The target is a DUF6036 domain-containing protein from Pyrobaculum, possibly just one domain of it. The site is a mostly helical surface bordered by loops and a short stretch of strand, and the binder is a 77-residue miniprotein. All structures here come from modelling, and their effects on binding are predicted rather than measured.

Target sequence: MSSCSPALSLLAELNREVESRQLGRVVIVGGFAVELYSGGAYRTGDIDFVLDTYKPEEARRVFEELAESRGWRRVSRTYEGPGALFLDLVGYEYIGRVKVLEICGGKVYVQSPEDAIVSSLNACVYWNSPGDCERAVAVLAAQQGHIDWGYLVALAERNGVLSKLNELKHVVEEALCGR

Starting binder, the initial lead: MSLTKRLFKTAKKAYNIVISNSGMYGHPKMQKIYEINSAAAEAFKSGNLSESEKKEISDALDEADELLDEVEEEIRS

Co-folded model of the target and the binder:
């Protein structure tokens, strides 16, 4: 039997609800985007998402009602659900590119590979998070030939992480050319 | 081919399937492939792989490649 993650099921329904009410969209960001684009080389227990909306209070209310009706319990800023995943609503504005993931009889938007790489690079460089450097490598390695390098380079430059991107690009080239 | 290169070739194929085919991220075979890739990536991070452990990873990636072939046939039919 195909099972749909309770977290993804909730987010797909939330996306349908907010889109149908012309409130905005759900954009998944962070570790799940890395999991998706790395083909599983990275996996996460948490889903961070943005309610990309011009009416944050109304969209948040839709999310909260849906989560509570499905038995998700709020713990501080995180929602805990029966599926062993945690949902974190991390913002109300998404800037960047997205991909569409069709799942659970609906769809969600996911932060693009290029945006996910730069987000990981920001954490790697500015928060001294070596694990996030590894996430960027995993996405780069798995997305061979699919990267919009013009966009990625421009985005990395604007974020001050172009030097790190070039370093990690070299690491990926070595790993994929090795014996 | 190195096991690292095998992992990322398998990972690229798995991603292409799940993004291009509605609902495939949730498909049991695709989830198994993602699990195999995750286990392989984690094993590489530990850095102390015996030859027996390398064989286990190679066998797992063989299984992932077989699952990919099965899924591709399902999509074409």
């Amino acid at each position: 039997m195909s099972s749909c993650s309770p977290a993804l099921s909730l987010l797909a329904e939330l996306n349908r609800e907010v889109e149908s009410r012309q409130l905005g969209r759900v954009v998944i960001v962070g570790g799940f985007a890395v999991e998706l684009y790395s083909g599983g080389a990275y996996r996460t227990g948490d889903i961070d998402f943005v309610l990309d909306t011009y009416k944050p209070e109304e969209a948040r209310r839709v999310f909260e009602e849906l989560a509570e009706s499905r038995g998700w319990r709020r713990v501080s800023r995180t929602y805990e659900g029966p599926g062993a995943l945690f949902l974190d609503l991390v913002g109300y504005e998404y800037i960047g590119r997205v991909k569409v993931l069709e799942i659970c009889g609906g769809k969600v938007y996911v932060q693009s590979p290029e945006d996910a790489i730069v987000s990981s690079l920001n954490a790697c460089v500015y928060w001294n998070s070596p694990g996030d450097c590894e996430r960027a490598v995993a996405v780069l390695a798995a997305q061979q030939g699919h990267i919009d390098w013009g966009y990625l380079v421009a985005l990395a430059e604007r974020n001050g992480v172009l030097s790190k991107l070039n370093e990690l690009k070299h690491v990926v080239e070595e790993a994929l050319c090795g014996r | 081919m190195s096991l690292t290169k095998r992992l990322f070739k398998t990972a690229k194929k798995a991603y292409n399937i799940v993004i291009s085919n509605s609902g495939m991220y949730g498909h049991p075979k695709m989830q198994k492939i993602y699990e195999i890739n995750s286990a392989a990536a984690e094993a590489f991070k530990s850095g102390n792989l015996s030859e027996s452990e390398k064989k286990e990873i190679s066998d797992a990636l063989d299984e992932a490649d077989e699952l990919l072939d099965e899924v591709e046939e399902e999509i074409r039919s």

Changes always refer to binder residues, and each variant is built on and compared with the current lead.

What is the expected affinity change for T10→A + S22→P? T10, in helix 1, has no lasting target contact; loop residue S22 rests against target E102.

Prediction: A large decrease. P22 meets target L101, E102 and I103, while A10 makes no steady contact. Proline may restrict the loop's shape despite its added contacts.

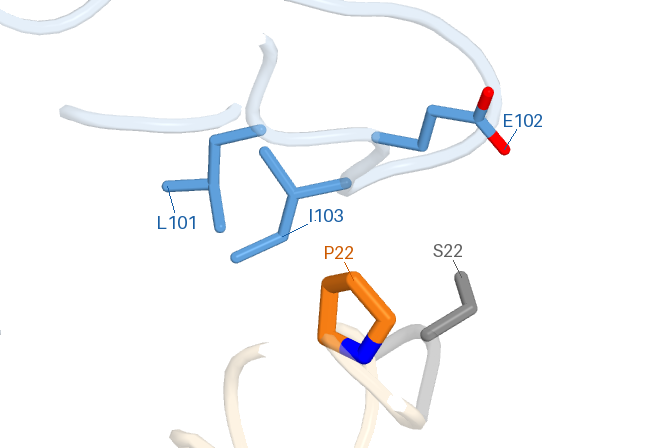
S22→P near target L101, E102 and I103, old binder overlaid on the new pose, with old side chains gray, new ones orange and target residues blue. Throughout, dashed lines are the polar contacts of just the one model drawn; some don't hold up in repeat predictions, and the text doesn't count them.

Would A11→M + K45→V make the binder better? A11, in helix 1, touches target G39; K45, in helix 2, forms a salt bridge with target E134.

Prediction: Probably, yes, and this becomes the current lead. M11 reaches target S38, A41, A138 and A142, and V45 lies against E134. Methionine plausibly fills space among these small residues, though the pair shares the credit.

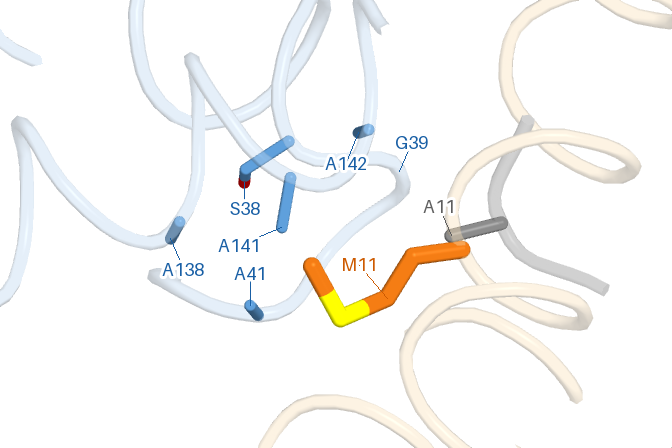
A11→M among target S38, A41, A138 and A142.

Should we worry about M11→Q + N16→L? M11 occupies that alanine-rich patch, and N16, also in helix 1, hydrogen-bonds to target H146.

Prediction: Yes, binding should worsen sharply. Q11 touches only target G39, and L16 contacts H146 without a hydrogen bond. Polar glutamine probably suits the patch poorly.

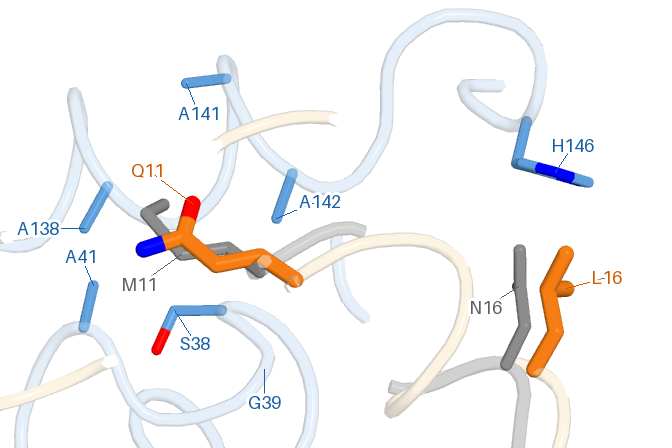
M11→Q + N16→L with target G39, A41, A138, A142 and H146.

Would S2→Q + N37→D count as affinity maturation? S2, near the binder's N-terminus, grazes target A175 and G178; N37, in helix 2, hydrogen-bonds to the target's G39 backbone.

Prediction: No, it erodes affinity badly. Q2 finds no steady partner, and D37 sits against target G40 without the bond. Aspartate, unlike asparagine, cannot donate a side-chain hydrogen bond, which may explain the loss.

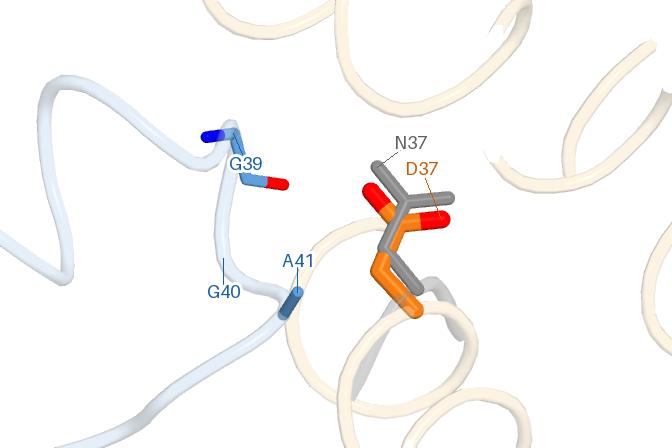
N37→D beside target G39, G40 and A41.

If P28→A + Y34→H were made, would binding suffer? In helix 2, P28 brushes target S2, while Y34 covers target E35, G39, G40 and R43 and hydrogen-bonds to the L36 backbone.

Prediction: Yes, severely, although the model cannot place this variant reliably, so its contacts are unknown. Histidine may be too short to replace tyrosine here.

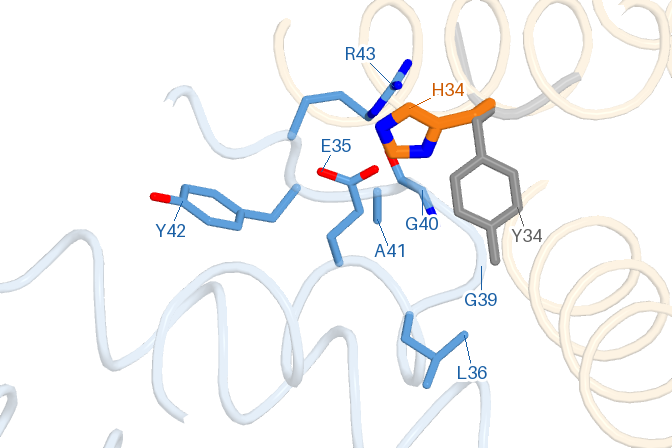
Y34→H overlaid on the earlier pose, near target E35, L36, G39, G40 and R43.

How is affinity expected to shift with G23→E + H27→F? Both lie in the connecting loop, G23 skimming target S2, E102 and I103, and H27 skimming M1 and S2.

Prediction: Hardly at all, so the current lead stays. E23 has no stable partner and F27 only grazes target S3, so neither seems to add much.

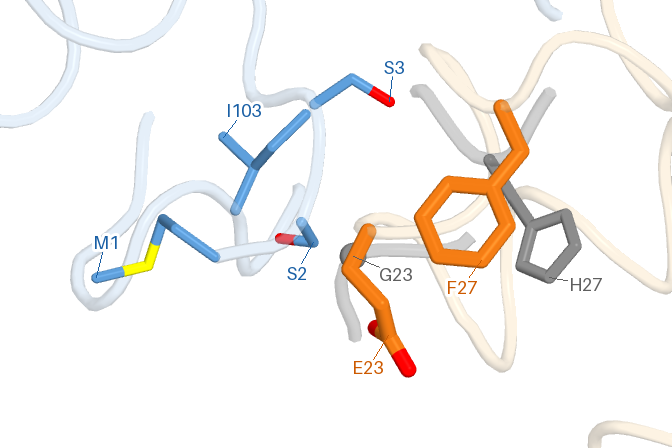
G23→E + H27→F near target M1, S2, S3 and I103.

Would S2→P + A14→N improve the binder? S2 lightly touches target A175 and G178, and A14, in helix 1, lightly touches G39.

Prediction: Probably not; it looks much worse. P2 settles against target G178, and N14 hydrogen-bonds to the G39 backbone, while binder K12 loses target A142. These contacts do not explain so large a drop.

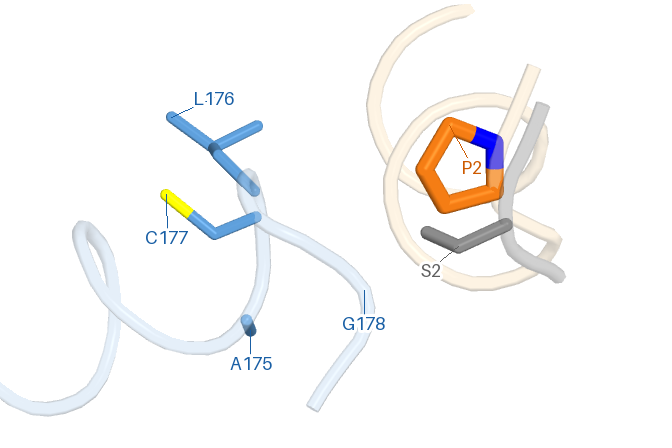
S2→P beside target A175, L176 and G178.

Is K12→E + S22→G cause for concern? K12, in helix 1, contacts target A142 and hydrogen-bonds to the Q144 backbone; S22 now just brushes E102 and I103.

Prediction: No, it should enhance binding, and it becomes the current lead. E12 hydrogen-bonds to target H146, and G22 pairs backbone to backbone with E102. Glutamate suits a histidine partner, and glycine may let the loop approach the strand; either could be responsible.

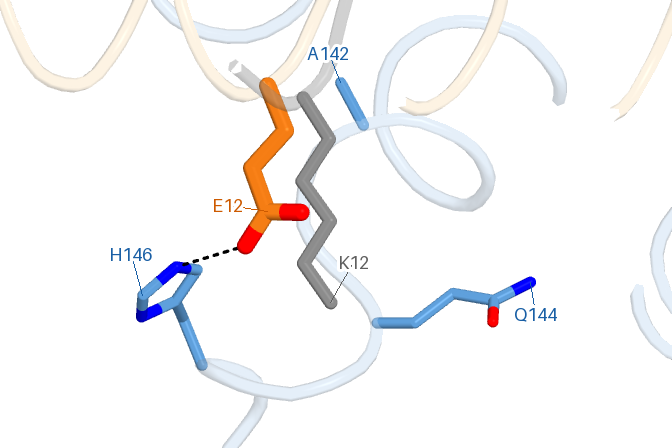
K12→E near target A142, Q144 and H146.

Is G22→S + Y25→N an affinity-maturing pair? G22 makes that backbone bond; loop residue Y25 lies against target L8, F32, E35 and L85 and hydrogen-bonds to E35.

Prediction: No, affinity falls. S22 touches target E102 without the bond, and N25 merely skims L8, F32 and I103. Asparagine is probably too small and polar for this largely hydrophobic patch.

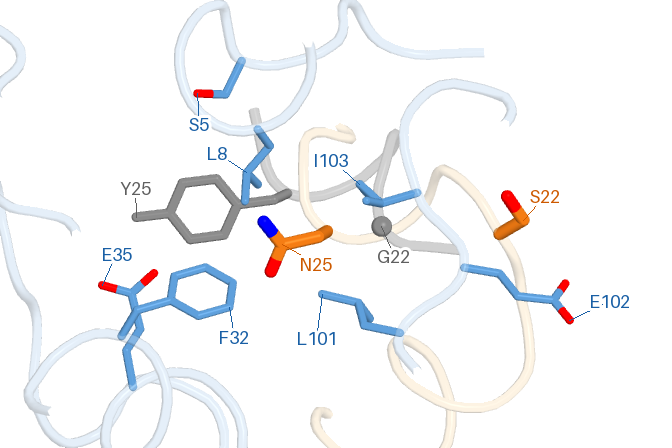
G22→S + Y25→N with target L8, F32, E35 and E102.

Would binding suffer with V18→A + I19→T? In helix 1, V18 contacts target L36, while I19 contacts L101 and forms a backbone hydrogen bond with E102.

Prediction: Yes, greatly. A18 loses contact, T19 moves from the strand to target L36, and the bond from binder E12 to H146 disappears. Reduced hydrophobic bulk may unseat this end of the helix.

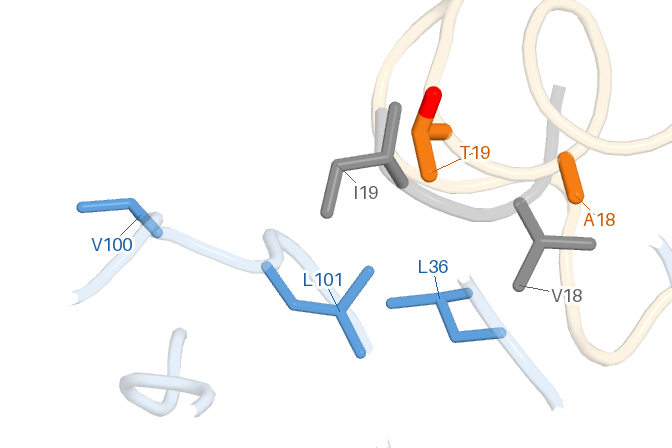
V18→A + I19→T near target L36, V100 and L101.

What affinity change is expected from F8→H + G23→L? F8, in helix 1, nestles against target A141, A175 and L176; G23 faintly contacts the target around C4 and C104.

Prediction: A large decrease, with no trustworthy pose from which to read contacts. Histidine may be too polar for the nonpolar patch, though the leucine could also be responsible.

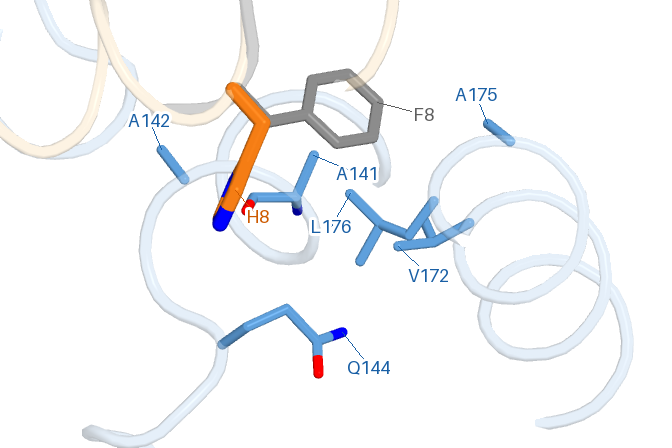
F8→H near target A141, V172, A175 and L176.

Would I19→E + V45→I give a better binder? I19 engages target L101 and E102, and V45 rests on E134.

Prediction: Probably not; it looks far worse. I45 keeps target E134, while E19 swaps the old contacts for H146 and a salt bridge with K99. Binder Y15 and V18 lose target L36, and E12 its H146 bond, suggesting that helix 1 shifts.

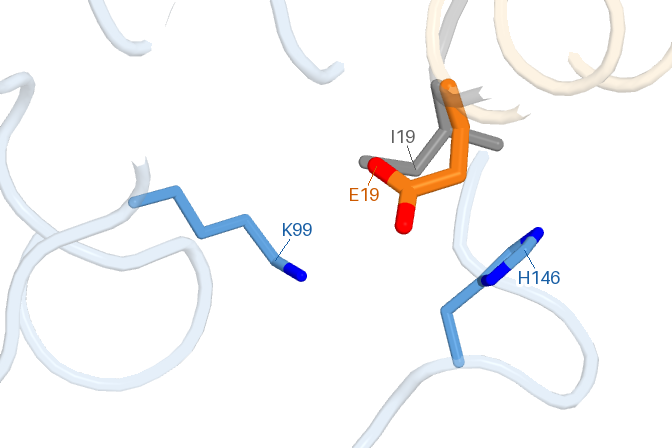
I19→E with target K99 and H146, old binder overlaid on the new pose.

Should we be wary of F8→I + Y25→M? F8 contacts target A141, A175 and L176; Y25 spans L8, F32, E35 and L85.

Prediction: Yes, binding should weaken. I8 loses target A175. M25 touches F32, E35 and L36 but gives up L8, L85 and the E35 hydrogen bond. The aromatic rings probably cover these surfaces more fully.

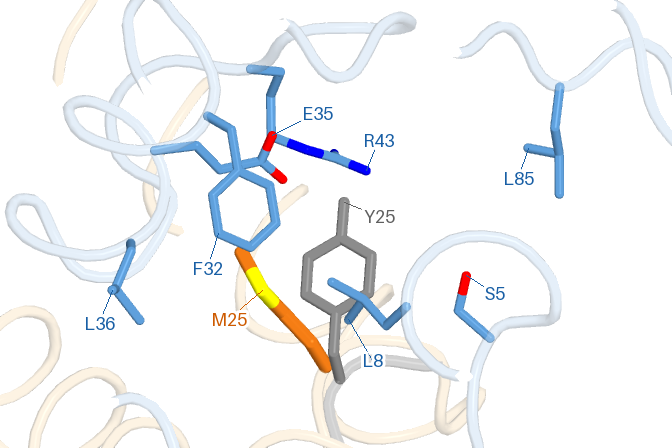
Y25→M among target L8, F32, E35, L36 and L85.

Would G23→D + A41→F mature affinity? G23 only skims the target near C4 and C104; binder A41, in helix 2, touches the target's own A41.

Prediction: Yes, affinity rises, making this the current lead. D23 hydrogen-bonds to the target's C104 backbone, and F41 covers A41, V137 and A138. Together, a polar anchor and wider nonpolar packing seem to outweigh binder I19 losing its strand contacts.

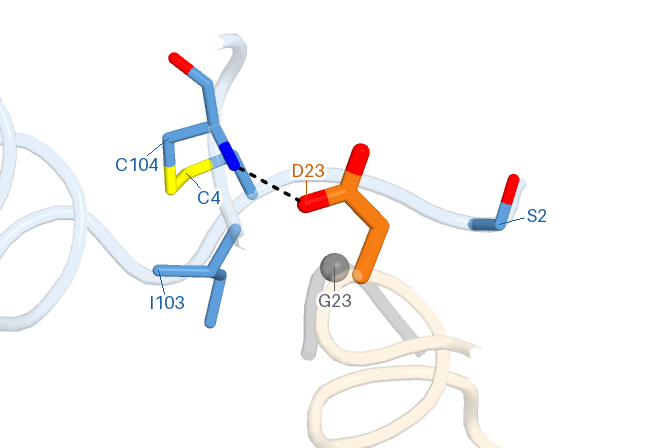
G23→D near target C4, I103 and C104.

If F8→W + Y25→M were made, would binding suffer? F8 still meets target A141, A175 and L176, and Y25 retains L8, F32, E35 and L85.

Prediction: No, it should hold steady, so the current lead stays. W8 adds packing and a backbone hydrogen bond with target V172, while M25 keeps only F32. A gain may offset a loss, but neither change is tested alone.

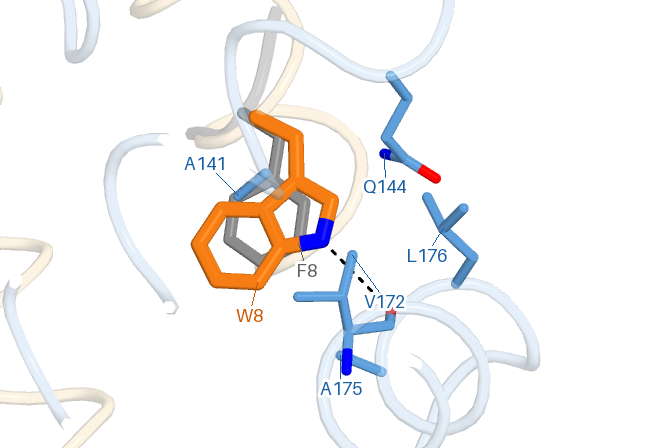
F8→W among target A141, V172, A175 and L176.

The best design carries A11→M + K45→V, K12→E + S22→G and G23→D + A41→F. It is predicted to bind far better than the start, with a confidently modelled interface.

Final binder: MSLTKRLFKTMEKAYNIVISNGDMYGHPKMQKIYEINSAAFEAFVSGNLSESEKKEISDALDEADELLDEVEEEIRS

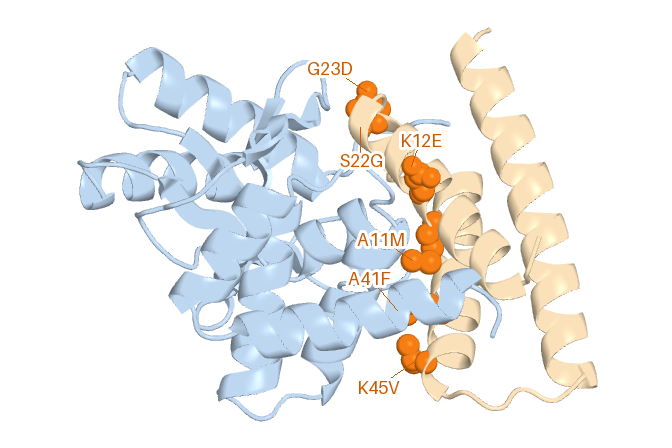
The final complex, target pale blue and binder pale orange, with side chains that differ from the start as orange spheres.

What does this target want? The predictions favor large nonpolar side chains over its alanine-rich surface: methionine at binder position 11, phenylalanine at 41, and phenylalanine or perhaps tryptophan at 8. They favor tyrosine at 25 and 34, Y15 and V18 against target L36, and isoleucine kept at 19. The preferred polar partners are E12 for target H146, D23 for the C104 backbone and N37 for the G39 backbone. Glycine suits 22, and 45 need not keep its salt bridge.

The predictions discourage polar replacements at 8, 11, 19 and 25, histidine at 34, aspartate at 37 and proline at 22. Added contacts alone do not guarantee a gain, and because every change comes paired with another, each preference remains an inference.